The starting design was a 120-residue nanobody modelled against an acyl carrier protein from an unclassified Streptomyces. All structures and binding effects described here came from computation, not from experiments.

Target sequence: MSADTTTRIETEVLGFVKERTGLELGAADDLFATGAVTSLFAMHLVTHVEQTYGVSVTGSLLKLDNFRSASAVAALVTTLRQEP

Starting nanobody: QVQLQESGGGLVQPGGSLRLSCTASESDVTYLYEGWYRQISGKERELVARIIYLLDKIDYSDSVKGRFTITRDNTKNTVYLQMNSLKRGDTAVYYCNAYLILGGRPEDIWGQGTQVTVSS

Backbone model:
């Protein structure tokens, strides 16, 4: 996956975060550092990623390290799209 | 369709123990959380315990904390609720619940319920 594609995914995730939380974060910033509705945001984020990118995050892949930042999400999506 | 099958309910004396089991019919879906709710007669359904997978977090209601333990056996696709030091106030229908993503859509799935009765 090209650097341009990675940046696009990061931007889209940060847009989702801004829409849901009002926060303007950088690609490496911790998405879960704030907020009283952390569990609900986490579920919405996973759902959004699966819907937007057509991927399934099952089993051991469903862990915070893979969703902690926009960059982590982009790396996860890249990995899942390259596996048959 | 994902289906949840509960077992392990029954009649027990105060101070006794029971273990509830909930087996899900599908393993190849994204489980966001799984757990147990209960409905005490005349009251609203309330959370007992749940596992939130992304956060590796377990929520217990205050009324069961220290007495009930939720665990998961991934090889059997089964969630357990170990209920110790049972009280008459624990008498309820216990429901297994899962919130999961199927075909890109979040789904809230419930079992049929299992009766737990604590009585001497």
């Amino acid at each position: 996956m090209s650097a341009d594609t990675t940046t696009r995914i990061e931007t889209e995730v940060l847009g989702f975060v801004k829409e849901r939380t009002g926060l303007e974060l950088g690609a490496a910033d911790d998405l879960f550092a704030t907020g009283a509705v952390t569990s609900l945001f986490a579920m919405h984020l996973v759902t959004h990623v699966e819907q937007t990118y057509g991927v399934s995050v099952t089993g051991s892949l469903l862990k915070l390290d893979n969703f902690r930042s926009a960059s982590a999400v982009a790396a996860l999506v890249t990995t899942l799209r390259q596996e048959p | 369709q994902v289906q949840l099958q509960e077992s392990g309910g029954g009649l027990v004396q105060p101070g006794g123990s029971l273990r509830l089991s909930c087996t899900a019919s599908e393993s190849d879906v994204t489980y966001l959380y799984e757990g147990w709710y209960r409905q005490i007669s005349g009251k609203e359904r309330e959370l007992v315990a749940r596992i939130i997978y992304l956060l590796d977090k377990i929520d217990y209601s205050d009324s069961v904390k220290g007495r009930f333990t939720i665990t998961r056996d991934n090889t059997k696709n089964t969630v357990y609720l170990q209920m110790n030091s049972l009280k008459r106030g624990d008498t309820a229908v216990y429901y297994c619940n899962a919130y999961l993503i199927l075909g890109g859509r979040p789904e809230d799935i419930w079992g049929q319920g299992t009766q737990v009765t604590v009585s001497s």

Numbering runs sequentially along each chain, with no antibody scheme. In CDR1, Thr30 hydrogen-bonded to target Glu50 and the backbone of target Val57, Leu32 lay against target Met43 and Val46, and Tyr33 also met Met43. In CDR2, Leu54 nestled among the target's Ala42, Leu62, Lys63 and Phe67, while Leu55 covered its Phe32, Ser39 and Ala42. CDR3 followed a target helix, with Ile101 across that helix's Val46, Thr47 and Glu50, and the Gly104 backbone hydrogen-bonded to its Gln51.

## Candidate 1: Tyr33→Asn

When introduced into this binder, Tyr33→Asn improved predicted binding. The smaller, polar side chain still rested on target Met43, so that contact apparently needed no aromatic ring. Binder Thr30 lost target Leu62 and binder Leu55 lost target Ala42, leaving the gain unexplained. The mutation was carried forward.

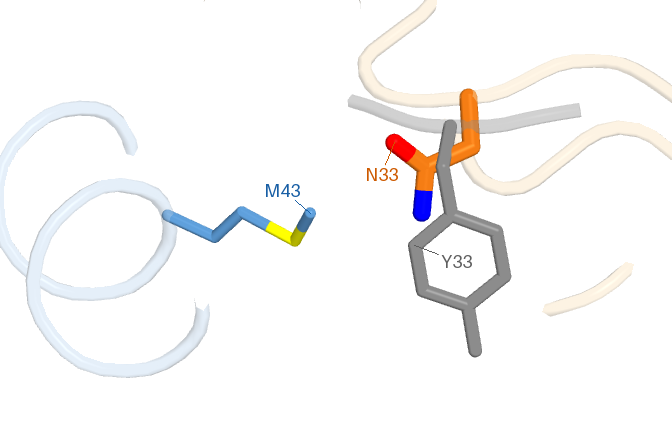
Tyr33→Asn beside target Met43, with the old side chain gray, the new one orange and the target blue. The close-ups each come from a single predicted structure, whose polar contacts are dashed; only those that persist from model to model count as bonds in the text.

## Candidate 2: positions 33, 100 and 101

The verdict on Asn33→Arg, Leu100→Val and Ile101→Leu was a predicted improvement. Arg33 only grazed target Met43, position 100 still made no lasting contact, and Leu101 kept target Val46, Thr47 and Glu50. CDR2 gained packing, with Ile52, Leu54 and Leu55 reaching target Ser39, Leu64 and Ala42, respectively. That closer fit may have helped, though this comparison could not credit any one mutation. All three were kept.

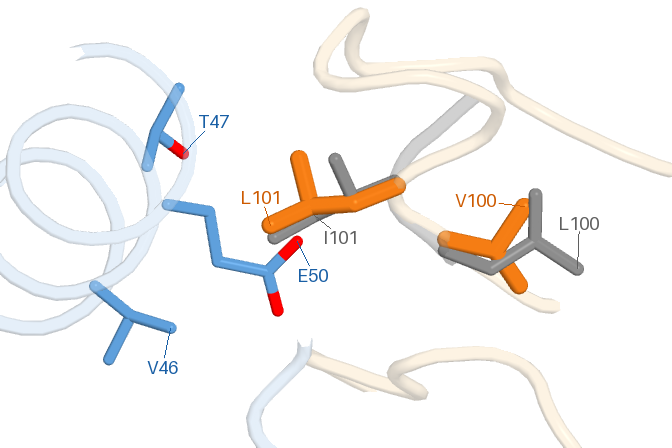
Ile101→Leu and Leu100→Val, with target Val46, Thr47 and Glu50.

## Candidate 3: positions 29, 33 and 55

For predicted binding, combining Val29→Pro, Arg33→Met and Leu55→Thr was very harmful. Val29 and Arg33 had only skimmed the target, whereas Leu55 had covered its Phe32, Ser39 and Ala42. Threonine offers less nonpolar surface and proline restricts the backbone, but no reliable complex emerged to test either explanation.

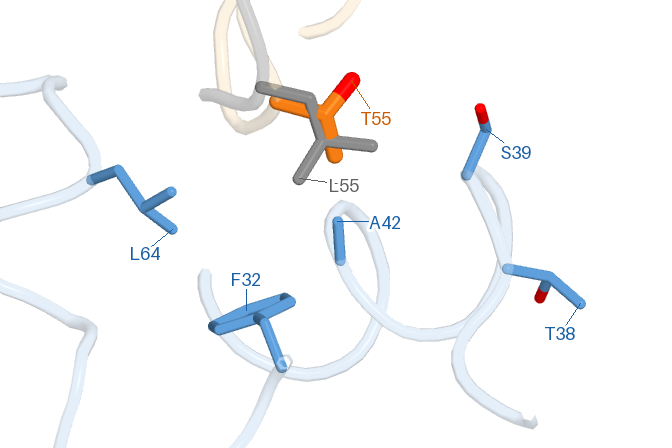
Leu55→Thr overlaid on the earlier design's pose, near target Phe32, Ser39 and Ala42.

## Candidate 4: positions 55, 101 and 104

With the running best as the baseline, Leu55→Met, Leu101→Phe and Gly104→Phe sharply lowered predicted affinity. Both leucines had supplied packing, and the glycine had bonded to target Gln51. Two new rings may have crowded CDR3 against the helix, but the binder could not be placed with confidence.

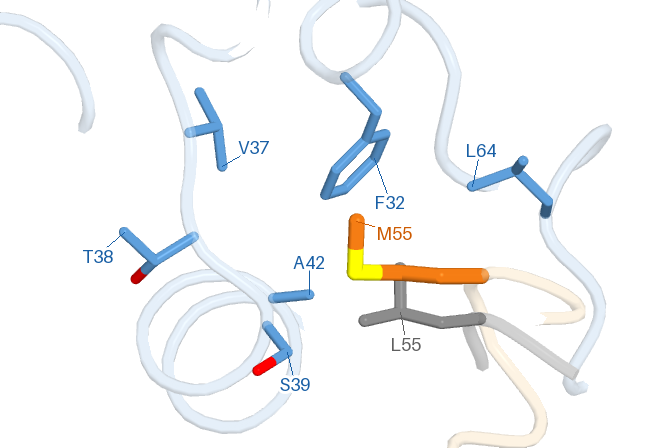
Leu55→Met near target Phe32, Ser39, Ala42 and Leu64.

## Candidate 5: Gly104→Thr

Judged against the running best, Gly104→Thr diminished computed binding. The backbone hydrogen bond to target Gln51 survived, but binder Leu54 lost target Leu64 and binder Leu101 lost target Val46. Glycine allows backbone angles that threonine disfavors, so the loop may have settled differently.

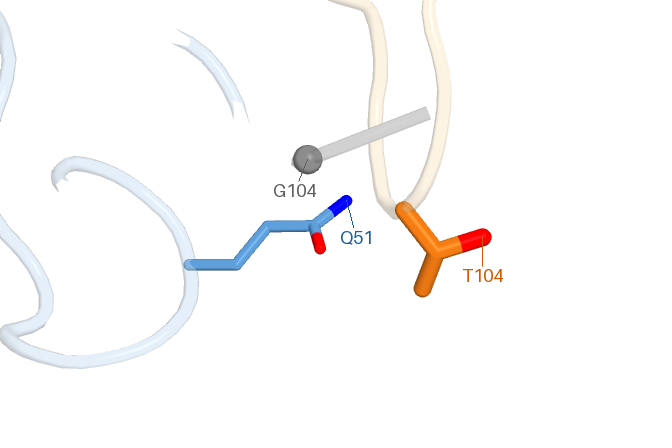
Gly104→Thr beside target Gln51, with the old binder overlaid on the new pose.

## Candidate 6: positions 33, 52 and 104

Introduced together, Arg33→Tyr, Ile52→Thr and Gly104→Leu were a large setback for modelled binding. Tyr33 leaned on target Met43, Thr52 nearly let go of target Ser39, and Leu104 retained the backbone bond to target Gln51. The same leucine contacts vanished as with Thr104, hinting that replacing the glycine contributed.

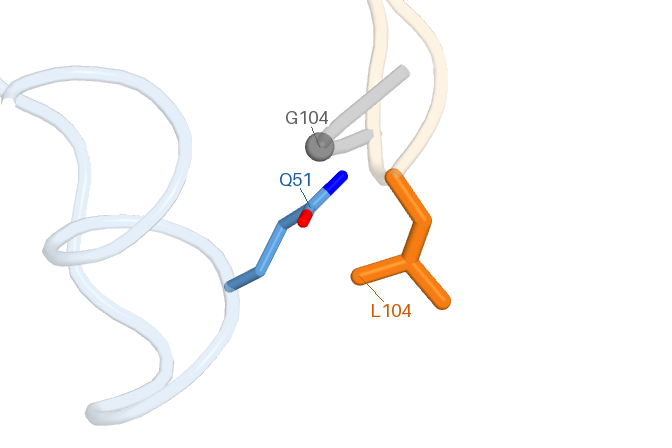
Gly104→Leu beside target Gln51.

## Candidate 7: Leu102→Arg

Placed in CDR3, Leu102→Arg improved predicted binding. Neither residue held a steady contact with the target. Elsewhere, binder Gly104 added a backbone hydrogen bond to target Glu50, and binder Thr30 regained target Leu62. Binder Leu54, Tyr99 and Pro106 lost packing against target Val46, Met43 and Thr47, respectively.

The benefit was probably indirect: arginine suits solvent better than leucine and may have shifted the loop. This candidate became the running best.

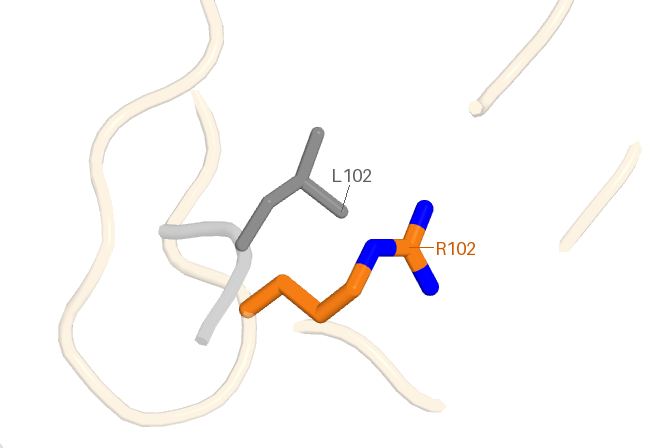
Leu102→Arg, with no target residue near enough to show.

## Candidate 8: Gly103→Pro

The Gly103→Pro variant was predicted to be a severely impaired binder. Gly103 had brushed target Glu50 and Ser56, while proline made no persistent contact. Neighboring Gly104 lost its bond to target Glu50, and binder Thr30 and Leu54 lost target Leu62 and Leu64, respectively. Proline's rigid ring plausibly distorted the turn.

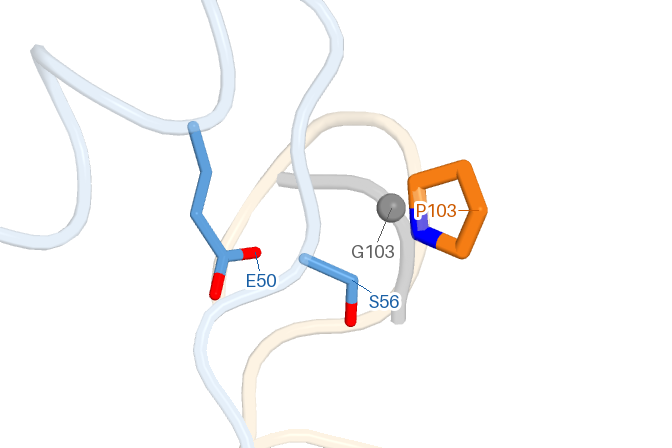
Gly103→Pro near target Glu50 and Ser56.

## Candidate 9: Leu55→Trp

For computed binding, Leu55→Trp was very harmful. Tryptophan kept target Phe32, Ser39 and Ala42 and added Leu64, but binder Ile52 came off Ser39. The bulky indole may have disturbed the seating of CDR2 even while touching more of the target.

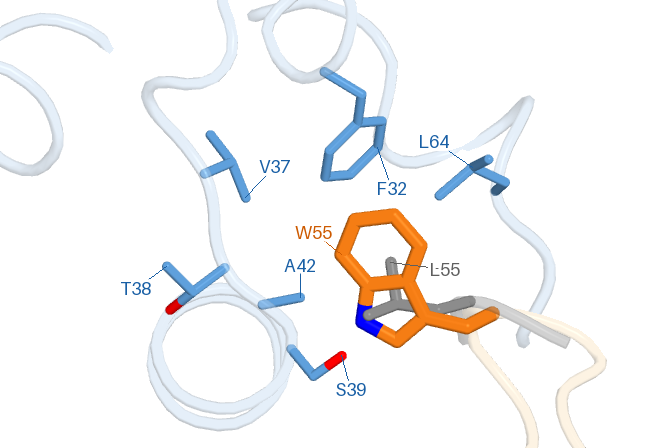
Leu55→Trp among target Phe32, Ser39, Ala42 and Leu64.

## Candidate 10: Leu101→Arg

Relative to the running best, Leu101→Arg greatly lowered predicted affinity. Arginine formed a salt bridge with target Glu50 and kept Thr47, but gave up Val46. Binder Tyr53, Leu54 and Tyr99 picked up contacts, while Thr30 lost packing on target Val57 and Leu62, and Leu54 lost target Leu64. The charge pair apparently could not make up for the disrupted nonpolar fit.

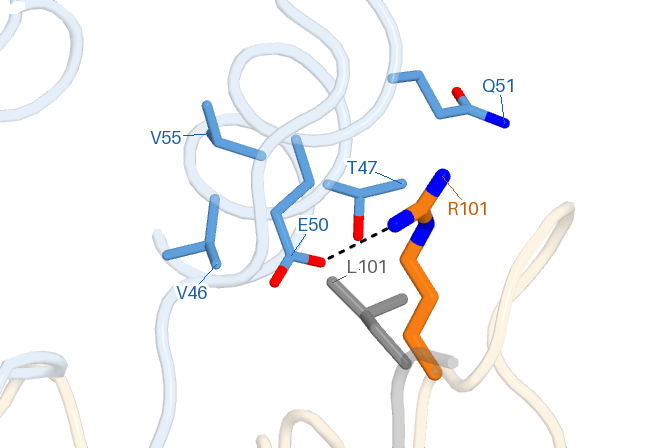
Leu101→Arg with target Val46, Thr47, Glu50 and Gln51.

## Candidate 11: positions 31, 52 and 55

Against the running best, Tyr31→Met, Ile52→Ser and Leu55→Met gave much weaker predicted binding. Tyr31 had only grazed target Leu62, while Ile52 and Leu55 had both pressed on target Ser39. Changing that pair may have loosened CDR2, but without a trustworthy pose the cause stayed open.

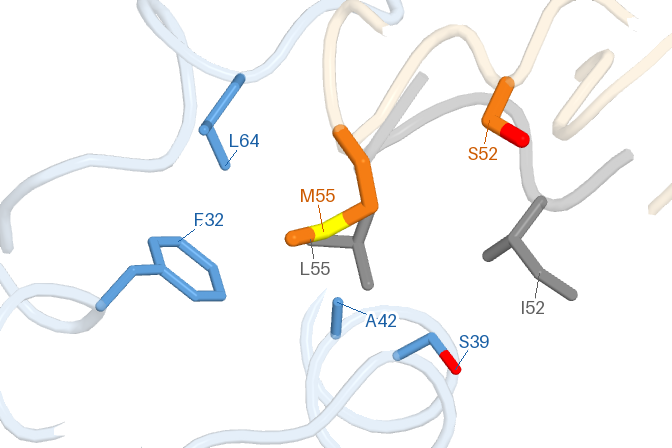
Leu55→Met and Ile52→Ser, with target Phe32, Ser39, Ala42 and Leu64.

## Candidate 12: Asp28→Thr

Introduced into CDR1, Asp28→Thr was a neutral change for modelled binding. Both residues just skimmed target Thr58, although binder Thr30 lost target Leu62. The negative charge seemed dispensable at this rim position, and the running best kept Asp28.

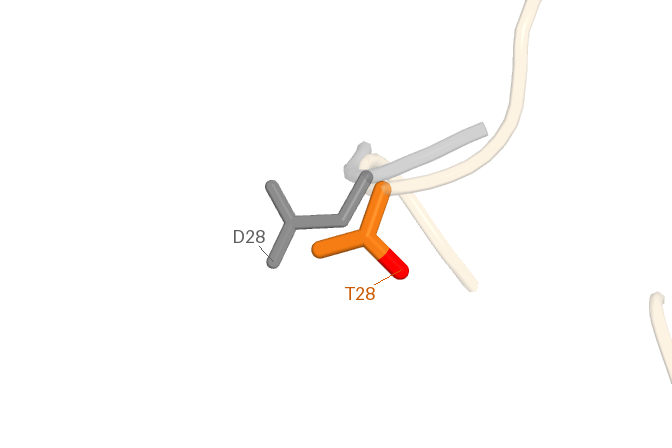
Asp28→Thr, with no target residue close enough to draw.

## Candidate 13: Arg33→Tyr

Made on its own, Arg33→Tyr impaired predicted binding. Tyrosine lay against target Met43, which arginine had hardly reached, and binder Thr30 gained packing on target Glu50. These added contacts did not explain the loss, but the result agreed with the earlier gain from removing Tyr33.

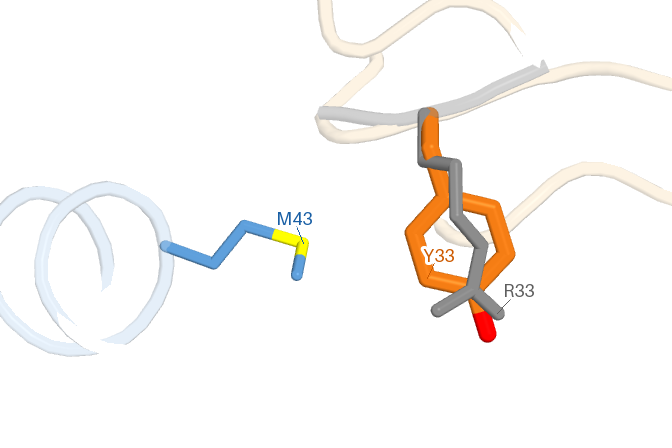
Arg33→Tyr beside target Met43.

## Candidate 14: positions 52, 55 and 99

The computed verdict on Ile52→Leu, Leu55→Ile and Tyr99→Phe was an impaired binder. Leu52 held target Ser39 and Phe99 engaged target Met43 more fully, but Ile55 missed target Ala42. Isoleucine branches closer to the backbone and may fit that patch less well, though its effect was not isolated.

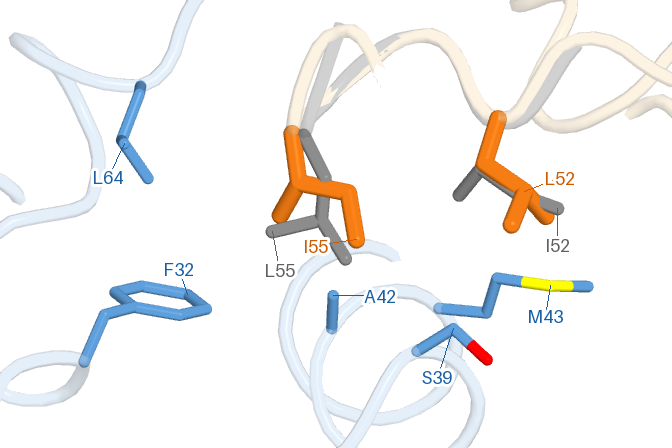
Leu55→Ile and Ile52→Leu, with target Phe32, Ser39, Ala42 and Met43.

## Candidate 15: Arg33→Asn

For predicted binding, Arg33→Asn was harmful. Both side chains made only glancing contact with target Met43. Binder Leu54 traded its packing on target Leu64 for a backbone hydrogen bond, and binder Tyr99 gained target Met43. Arginine thus beat both asparagine and tyrosine, perhaps through its charge, since no direct contact accounted for it.

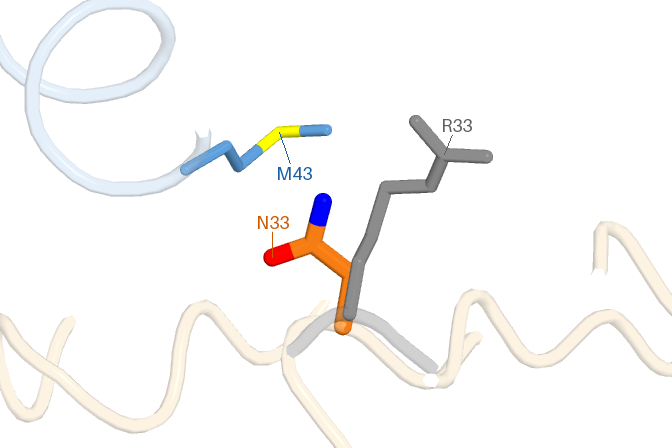
Arg33→Asn beside target Met43.

## Candidate 16: Leu32→Pro

Compared with the running best, Leu32→Pro steeply lowered expected affinity. Leucine had covered target Met43 and Val46, whereas proline merely brushed Met43 and Leu62. Binder Tyr53 and Tyr99 gained contacts as Thr30 and Leu54 lost some. Proline probably both removed a hydrophobic anchor and constrained CDR1.

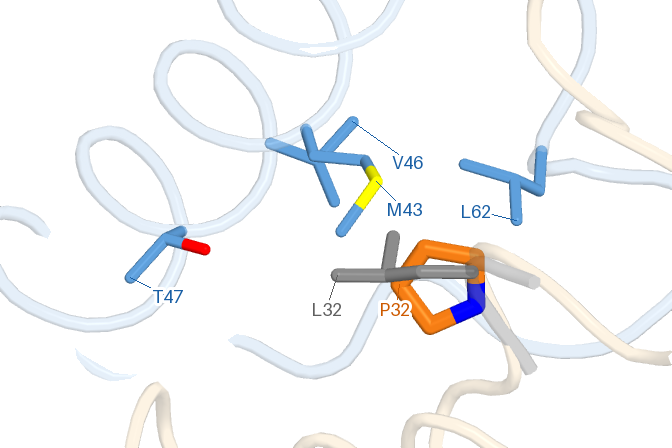
Leu32→Pro with target Met43, Val46, Thr47 and Leu62.

## Candidate 17: Tyr31→Val

Judged against the running best, Tyr31→Val weakened modelled binding. Either residue scarcely reached target Leu62, and binder Tyr99 gained packing on target Met43, so the contacts offered no explanation. The tyrosine may have helped shape CDR1.

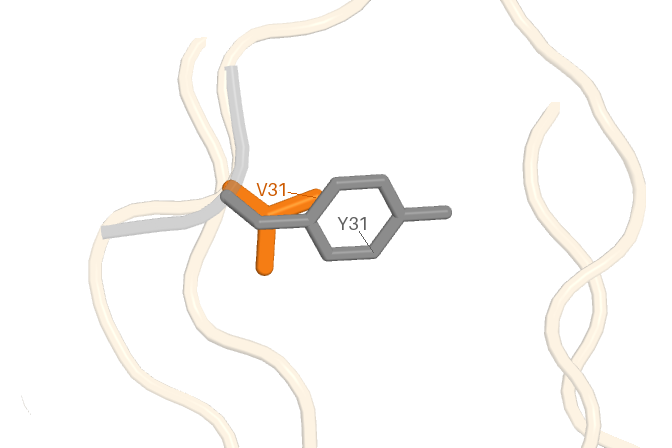
Tyr31→Val, with no target residue near enough to appear.

## Candidate 18: Leu101→Phe

Introduced alone, Leu101→Phe was a major setback for predicted binding. Leucine had fitted across target Val46, Thr47 and Glu50, but phenylalanine yielded no dependable pose. Hydrophobicity alone seemed insufficient here, and this mutation could have been enough to sink candidate 4.

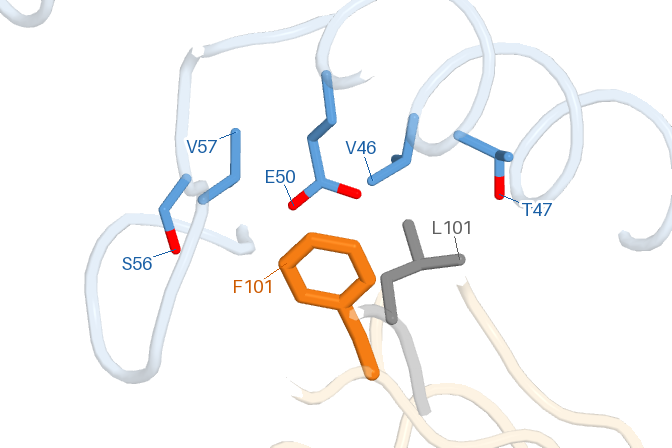
Leu101→Phe near target Val46, Thr47, Glu50 and Val57.

## The overall best

Candidate 7 finished on top, with far better predicted binding than the start. It carried Tyr33→Arg, Leu100→Val, Ile101→Leu and Leu102→Arg, and its interface was modelled with confidence.

Final nanobody: QVQLQESGGGLVQPGGSLRLSCTASESDVTYLREGWYRQISGKERELVARIIYLLDKIDYSDSVKGRFTITRDNTKNTVYLQMNSLKRGDTAVYYCNAYVLRGGRPEDIWGQGTQVTVSS

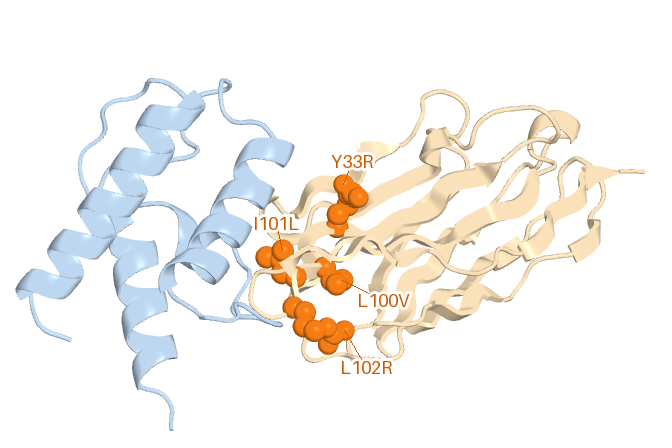
The final complex, with the target pale blue, the binder pale orange and side chains that differ from the start as orange spheres.

## What this target wants

The predictions favored leucine-sized hydrophobic side chains at the binder's main contacts: Leu32 on target Met43 and Val46, Leu54 among target Ala42, Leu62 to Leu64 and Phe67, Leu55 on target Phe32, Ser39 and Ala42, and Leu101 across target Val46, Thr47 and Glu50. Binder Ile52 added packing on target Ser39. Hydrogen bonds ran from binder Thr30 to target Glu50 and the Val57 backbone, and from the binder's Gly104 backbone to target Glu50 and Gln51. Thr30 and Leu54 were never mutated, so their importance was inferred from contacts alone.

Around that core, the predictions preferred a binder with arginine at 33 and 102, tyrosine at 31, and glycine at 103 and 104. They argued against tryptophan at 55, phenylalanine or arginine at 101, and proline at 32 or 103, even where the replacement offered an extra contact or a salt bridge.